A nanobody against an archaeal DUF3227 domain-containing protein

The target, a DUF3227 domain-containing protein from Archaea: MMSMATRAREPSSTNPSGNFWPAQKSSGNSNSAPEEAFSSLLTGIVCDALSNALGRYVLDILASKGLLDDSDNPKEFDRELQSLFGNGASVLERIVVKDLYRKLSIPYDSDARFDYEKSLATAKEVCFVESRLK

The starting nanobody, numbered sequentially like the target: EVQLVESGGGLVQPGGSLTLSCAASGSTSGIHIMAWYRQAPGKKRELVAGINRGGSTDYMDSVKGRFTISRDNAKNSVYLQMNSLRAEDTAVYYCAALAVISNDLYYYWGQGTLVTVSS

Predicted structure:
Amino acid sequence: MMSMATRAREPSSTNPSGNFWPAQKSSGNSNSAPEEAFSSLLTGIVCDALSNALGRYVLDILASKGLLDDSDNPKEFDRELQSLFGNGASVLERIVVKDLYRKLSIPYDSDARFDYEKSLATAKEVCFVESRLK
Amino acid sequence: EVQLVESGGGLVQPGGSLTLSCAASGSTSGIHIMAWYRQAPGKKRELVAGINRGGSTDYMDSVKGRFTISRDNAKNSVYLQMNSLRAEDTAVYYCAALAVISNDLYYYWGQGTLVTVSS
Repeated sequence: MMSMATRAREPSSTNPSGNFWPAQKSSGNSNSAPEEAFSSLLTGIVCDALSNALGRYVLDILASKGLLDDSDNPKEFDRELQSLFGNGASVLERIVVKDLYRKLSIPYDSDARFDYEKSLATAKEVCFVESRLK
Repeated sequence: EVQLVESGGGLVQPGGSLTLSCAASGSTSGIHIMAWYRQAPGKKRELVAGINRGGSTDYMDSVKGRFTISRDNAKNSVYLQMNSLRAEDTAVYYCAALAVISNDLYYYWGQGTLVTVSS
């Protein structure tokens, strides 16, 4: 008899086999071509979202003060956006996540509880796993 | 919500061929990547081959050129064509899927199908 729900509800962090795609790079110390690619994609999406919301002049000022340097650190970036925009930070963050998921062809569920850090971690893992398939 | 059913395992002689099949059912729209893993007695489970929704593939080095993963999106199925089988390919083969559901990652595993390569 086939199991109806073999490990179907477990989050990725509790998978009993460990990593779904084990990192089996034999090329040594090259840290992160995939991480650099993800960071570049994310920074571009963040720039577009902020430019559309704030205008290019304000974006350039914030960029010169280092706001975009933290775009690849979701916790710190969220903190900075909250400091600047209060309740508006989550609106910008939802736009970023929605555009990112669209670019990666990941279906976005707007009814799910929004969690910026988790949403980016999901997208990053998909991007990393897909880079292994090239 | 996603169930994976493997089939096609069995006993085969060295140099022979087998095709493994894995059918996915349930809430399959979130499945992004499907893969085959294998586990020989006393060894760690290892990735054999993977394929994403767009058809891009990857293989462990020892099976490149002998194994081919393919996907039939209409049937929600993935296949592993195994040729030029060797004794070291003997293992339980597991189908696995990575899905994004409610913006979160889920991993699903089948129950496994035994492949024995022996004269």

All structures and effects on binding here are computed predictions, not measurements.

Problem: Say we engineer Asn52 to His and Ala96 to Phe into the binder, where they touch target Leu133 and Phe20 respectively. Gain, loss, or no real change in binding?

Solution: A predicted loss. The variant cannot be placed reliably on the target. Either larger side chain might crowd the interface.

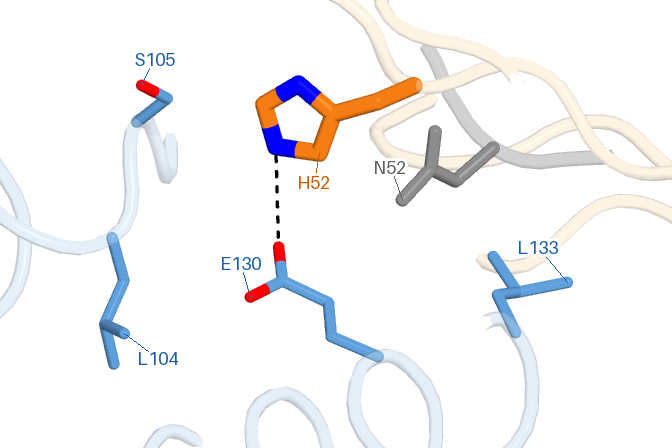
Asn52 to His near target Glu130 and Leu133, with the old side chain gray, the new one orange and target residues blue. Here and below, any dashes link polar atoms that lie close in one sampled model; the text counts only contacts that most of the models share.

Problem: In CDR3, Asn103 contacts target Tyr101, Tyr108, Asp109 and Thr122, Asp104 forms a salt bridge with target Lys118, and Tyr106 grazes target Ala8. Should we worry about Asn103 to Asp, Asp104 to Glu and Tyr106 to Lys?

Solution: Yes, binding is predicted to worsen. No trustworthy structure emerges to show why.

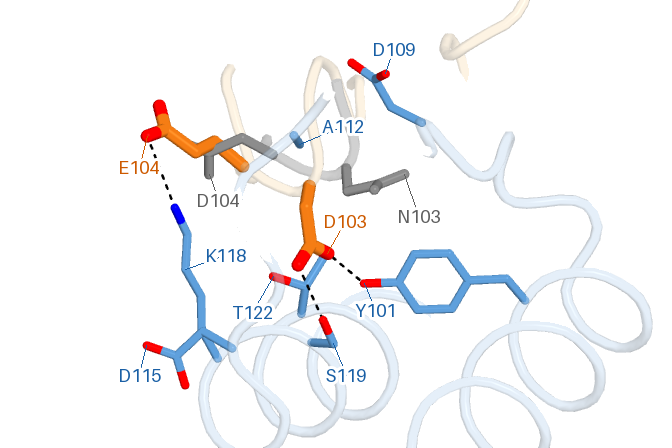
Asn103 to Asp and Asp104 to Glu, with target Tyr101, Asp109 and Lys118.

Problem: Binder Asp58 rests against target Arg132 and Leu133, while Asp104 pairs with target Lys118. How do Asp58 to Val and Asp104 to Tyr affect complex formation?

Solution: It is predicted to be disfavoured. The geometry is uncertain, but removing acids beside positive target residues may contribute.

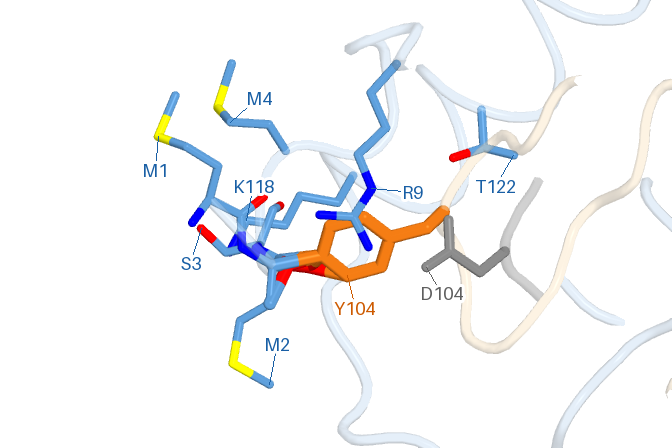
Asp104 to Tyr, with target Arg9, Lys118 and Thr122.

Problem: Say we try Asn103 to Arg, Leu105 to Glu and Tyr107 to Ile. Asn103 adjoins target Tyr101, Leu105 covers target Thr122 and Glu125, and Tyr107 touches target Phe20 and hydrogen-bonds to Glu125. Gain, loss, or neither?

Solution: A computed loss, with no dependable arrangement of the complex and no way to single out one substitution.

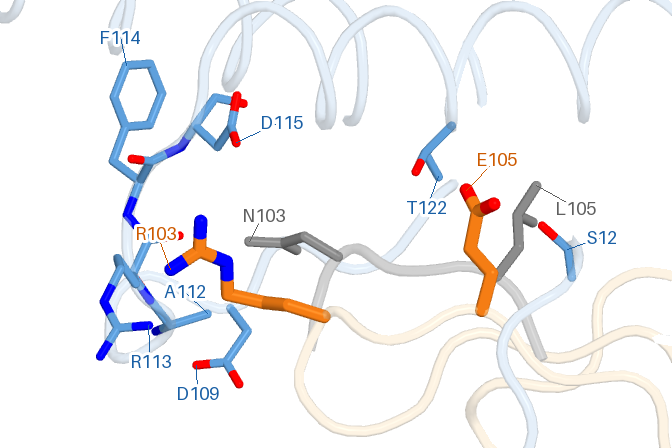
Asn103 to Arg and Leu105 to Glu, laid onto the earlier pose, with target Asp109 and Thr122.

Problem: Might Asn52 to Tyr, Asn103 to Glu and Tyr106 to Asp wreck binding? The originals meet target Leu133, the Tyr101 region and, faintly, Ala8.

Solution: Binding is predicted to weaken. The fit is too uncertain to reveal a cause.

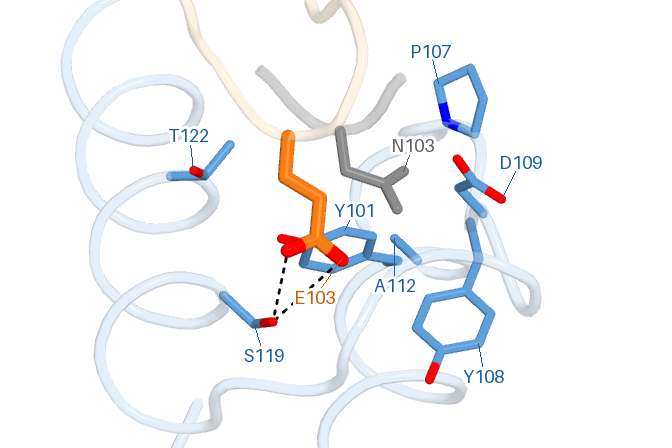
Asn103 to Glu, with target Tyr101, Tyr108 and Asp109.

Problem: Binder Ile33 lies against target Trp21, Val129 and Leu133, Thr57 brushes target Leu133 and Lys134, and Asn103 bonds to the backbone of target Asp109. What do Ile33 to Arg, Thr57 to Ala and Asn103 to Asp do to complex formation?

Solution: They are predicted to leave it about the same, so the starting design remains the current lead. The binder shifts, Arg33 makes only glancing contacts and Ala57 no lasting ones. Asp103 hydrogen-bonds to target Tyr101 and Ser119, perhaps compensating.

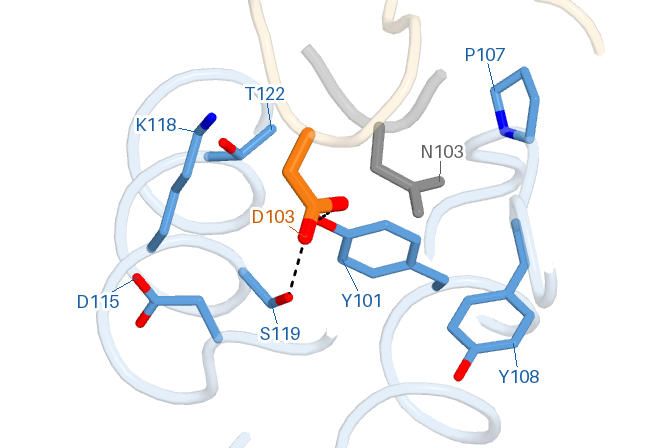
Asn103 to Asp, with target Tyr101, Lys118 and Ser119.

Problem: Suppose we change binder Val100 to Phe, where it nestles against target Ile106 and Thr122. Gain, loss, or no real change?

Solution: A predicted loss, without a convincing docked structure. The space may be too small for a ring.

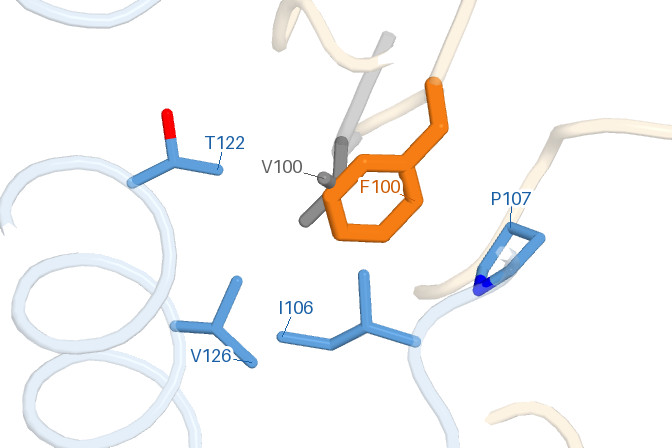
Val100 to Phe, with target Ile106, Thr122 and Val126.

Problem: In CDR1, His32 touches and hydrogen-bonds to target Glu130. Should we worry about His32 to Arg?

Solution: No, predicted binding improves greatly, and this becomes the current lead. Arg32 forms a salt bridge with target Glu130, lies along Val126 and hydrogen-bonds to the backbone of Leu104 and Ser105. Its reach and charge probably outweigh the lost bond between binder Tyr107 and target Glu125.

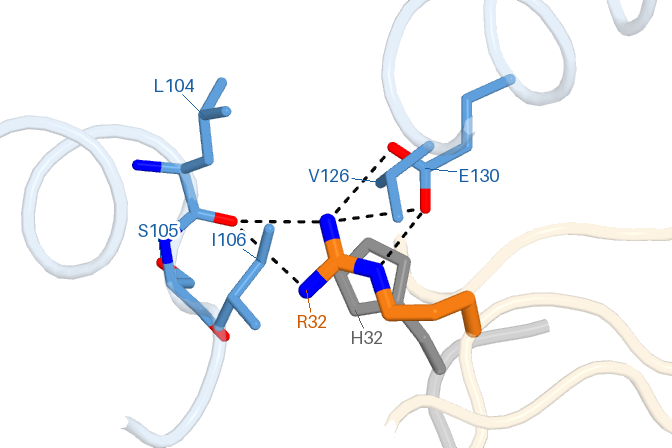
His32 to Arg, with target Leu104, Ser105, Val126 and Glu130.

Problem: Binder Asn103 still meets target Tyr101, Tyr108, Asp109 and Thr122. What does Asn103 to Asp alone do to complex formation?

Solution: It is predicted to be strongly disfavoured, with no reliable placement. A negative charge near target Asp109 may be costly. The earlier neutral round containing Asp103 had other substitutions and a shifted binder, so context seems to matter.

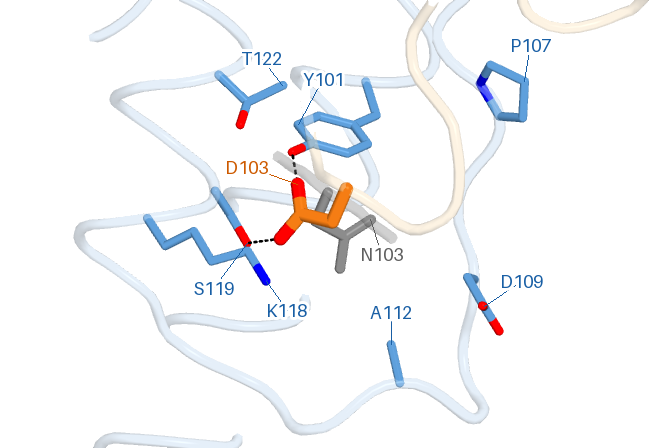
Asn103 to Asp, with target Tyr101, Asp109 and Thr122.

Problem: Say we introduce Gly50 to Asp, Asn103 to Trp and Tyr107 to Gln. Gly50, in CDR2, skims target Leu133, Asn103 adjoins target Tyr101 and Tyr108, and Tyr107 touches target Phe20. Gain, loss, or neither?

Solution: A predicted gain, and all three are carried forward. Asp50 hydrogen-bonds to target Trp21 and pairs with Arg132. Trp103 spreads across target Tyr101, Tyr108, Ala112, Phe114, Lys118 and Ser119 and bonds to the Arg113 backbone. Gln107 touches target Phe20 and Trp21, though binder Tyr37 leaves Phe20. Filling an aromatic pocket and pairing charges may both help, but the credit cannot be divided.

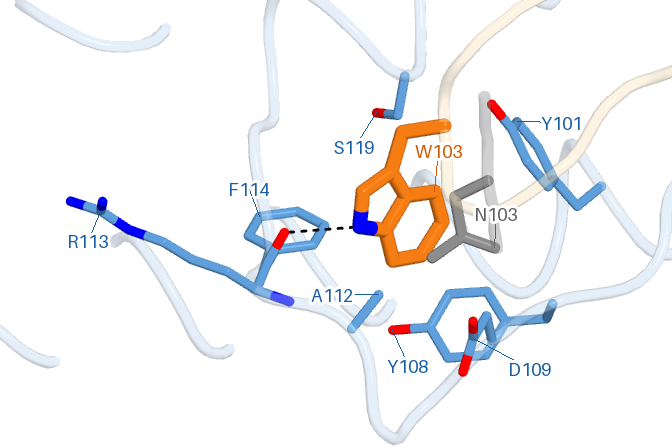
Asn103 to Trp, with target Tyr101, Tyr108, Arg113 and Phe114.

Problem: Binder Arg32 engages target Leu104, Ser105, Val126 and Glu130. Is Arg32 to Ile cause for concern?

Solution: Yes, binding is expected to worsen. Ile32 keeps only the Val126 contact, and binder Asp50 loses its bonds to target Trp21 and Arg132. Hydrophobic contact apparently cannot replace arginine's polar bonds.

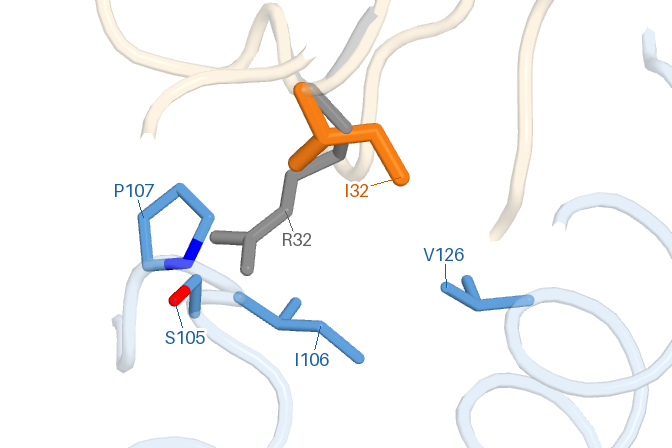
Arg32 to Ile, the old binder laid onto the new pose, with target Ser105 and Val126.

Problem: Binder Ser56 touches target Leu133, and Ser102 hydrogen-bonds to target Asp109. How does complex formation respond to Ser56 to Arg and Ser102 to Gly?

Solution: It is predicted to be favoured, and both join the current lead. Arg56 lies against target Leu133 and Lys134, while Gly102 hardly reaches Asp109. Binder Thr57 gains a backbone hydrogen bond with target Lys134, and Asn52 bonds to target Glu130. A better-seated CDR2 may explain this, though glycine's flexibility could also contribute.

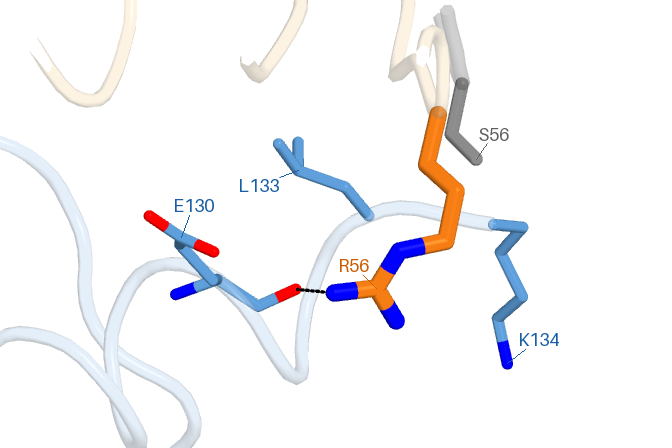
Ser56 to Arg, with target Glu130, Leu133 and Lys134.

Problem: Say we make Ile33 to Tyr and Leu98 to Val. Both originals press on target Trp21 and Val129, and Ile33 also on Glu130 and Leu133. Gain, loss, or no real change?

Solution: A large predicted loss. Tyr33 retains only target Leu133, Val98 only Trp21, and binder Ala35 and Asp50 lose contacts with Trp21. This hydrophobic cluster seems to depend on shape.

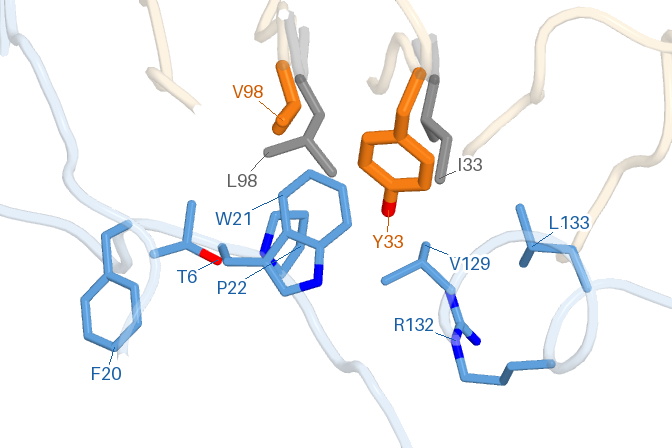
Ile33 to Tyr and Leu98 to Val, with target Trp21, Val129 and Leu133.

Problem: Should Arg32 to Val worry us? The arginine spans target Val126, Glu130 and the backbone of Leu104 and Ser105.

Solution: Yes, modelled binding declines. The binder shifts, and Val32 touches target Ile106, Pro107 and Val126. As with isoleucine, the missing salt bridge and hydrogen bonds are the likely cost.

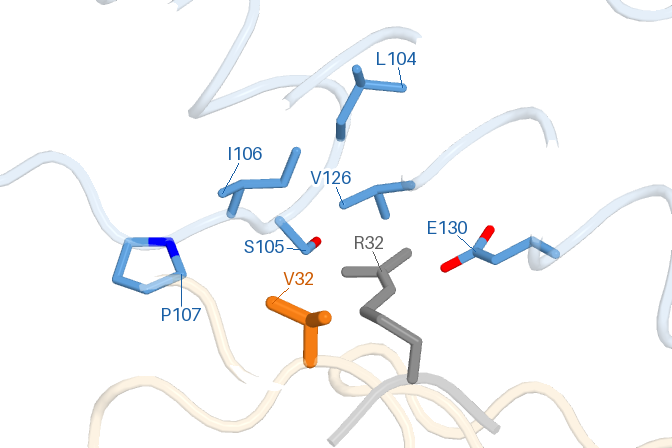
Arg32 to Val, with target Ile106, Pro107, Val126 and Glu130.

Problem: Binder Arg32 pairs with target Glu130, and Trp103 fills the pocket by target Tyr101, Tyr108 and Phe114. What follows from Arg32 to Phe and Trp103 to Asp?

Solution: Complex formation is predicted to be strongly disfavoured. In a shifted complex, Phe32 touches target Val126, Val129 and Glu130 without polar bonds. Asp103 bonds to target Tyr101 and Ser119 but leaves Tyr108 and Phe114. Both changes plausibly contribute.

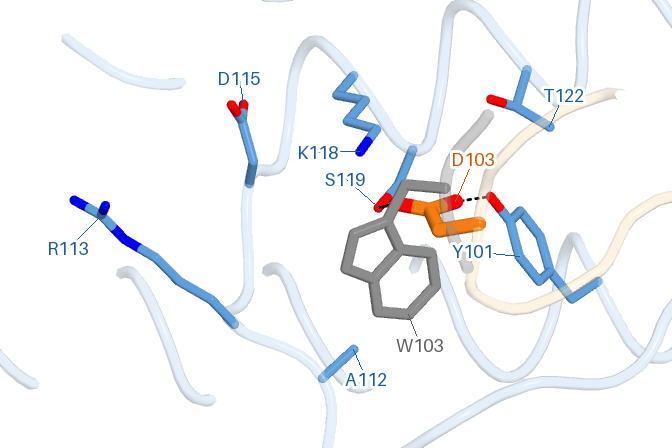
Trp103 to Asp, with target Tyr101, Lys118 and Ser119.

Problem: Suppose we change binder Tyr108 to His, a CDR3 position now without lasting target contact. Gain, loss, or neither?

Solution: No real change is predicted, and the current lead stays. His108 finds no steady partner either, which probably explains it.

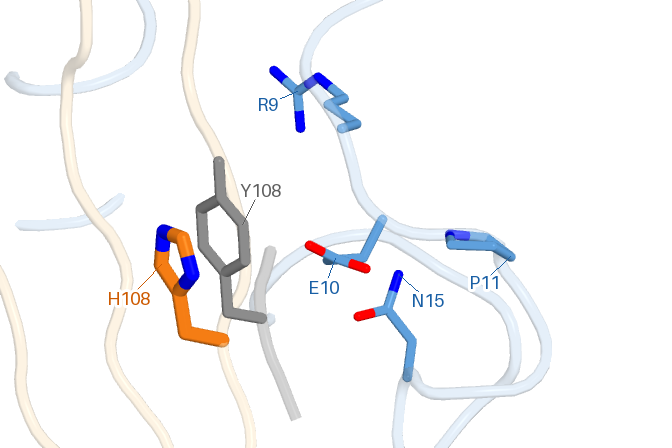
Tyr108 to His, with target Arg9, Glu10 and Pro11.

Problem: Binder Asp50 bonds to target Trp21 and Arg132, while Arg53 grazes target Ser105. Should we fear Asp50 to Lys with Arg53 to His?

Solution: Yes, predicted binding falls sharply. The binder shifts, Lys50 touches only target Leu133, and His53 has no steady contact. Reversing the charge beside target Arg132 is a likely cause, though it is not tested alone.

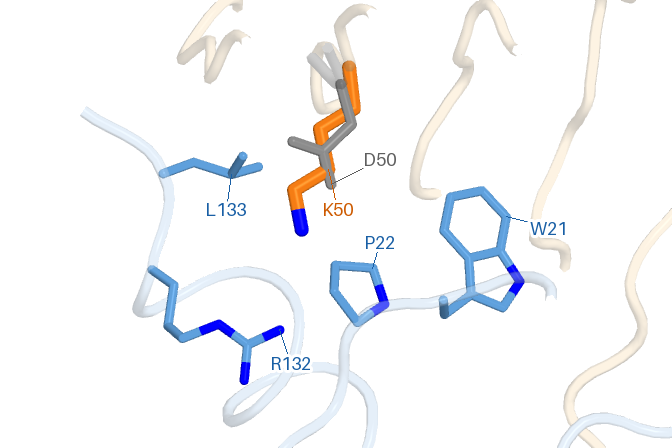
Asp50 to Lys, with target Trp21, Arg132 and Leu133.

Problem: Binder Ser29 brushes target Pro107, Trp103 occupies the target's aromatic pocket, and Leu105 rests on target Glu125. What do Ser29 to Gly, Trp103 to Val and Leu105 to Thr do to complex formation?

Solution: It is predicted to be heavily disfavoured, and no credible arrangement appears. Valine may leave much of the pocket empty, but the other substitutions could share the blame.

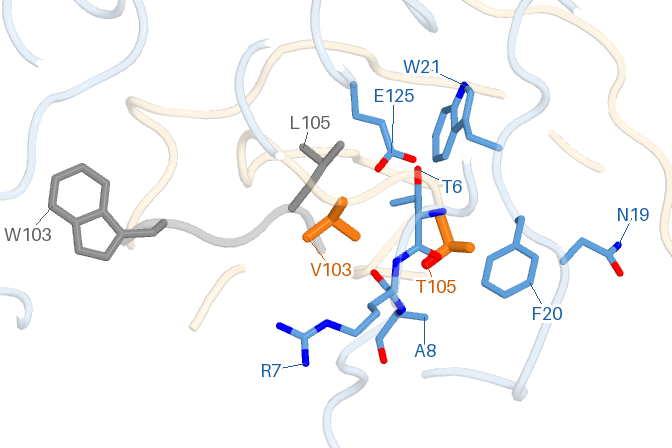
Trp103 to Val and Leu105 to Thr, laid onto the earlier pose, with target Phe20, Trp21 and Glu125.

The best design carries His32 to Arg, Gly50 to Asp, Ser56 to Arg, Ser102 to Gly, Asn103 to Trp and Tyr107 to Gln. Its interface is confidently modelled, and it is predicted to bind far better than the start.

Its sequence: EVQLVESGGGLVQPGGSLTLSCAASGSTSGIRIMAWYRQAPGKKRELVADINRGGRTDYMDSVKGRFTISRDNAKNSVYLQMNSLRAEDTAVYYCAALAVIGWDLYQYWGQGTLVTVSS

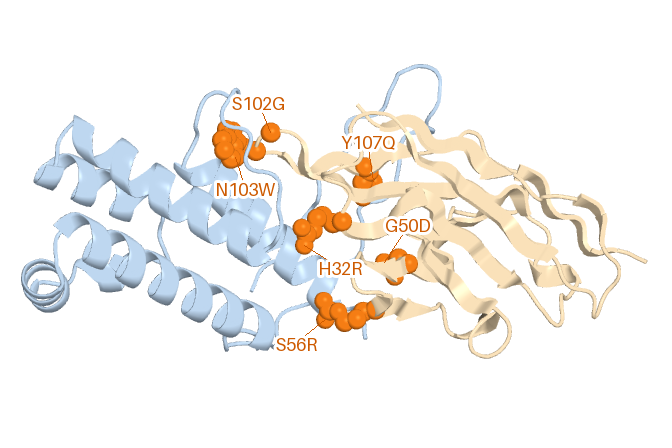
The final complex, target pale blue and binder pale orange, with side chains that differ from the start as orange spheres.

What does this target want from a binder? The predictions most clearly favour arginine at binder position 32, long and positive enough to link target Glu130 with the backbone of Leu104 and Ser105. They also favour a large aromatic at 103 for the pocket lined by target Tyr101, Tyr108 and Phe114, an acid at 50 facing target Trp21 and Arg132, and Arg56 beside the target's C-terminus. These last three arrive in combinations, along with Gln107 and Gly102, so their individual worth is less certain.

The favoured design keeps aliphatic Ile33 and Leu98 against target Trp21 and Val129, compact Val100 against target Ile106, and acidic Asp58 and Asp104 beside target Arg132 and Lys118. The predictions argue against hydrophobic replacements at binder position 32, a bulky ring at 100 and, in most settings, an acid at 103. On the evidence of combined substitutions, they also discourage a positive charge at 50 and reshaping the pair at 33 and 98.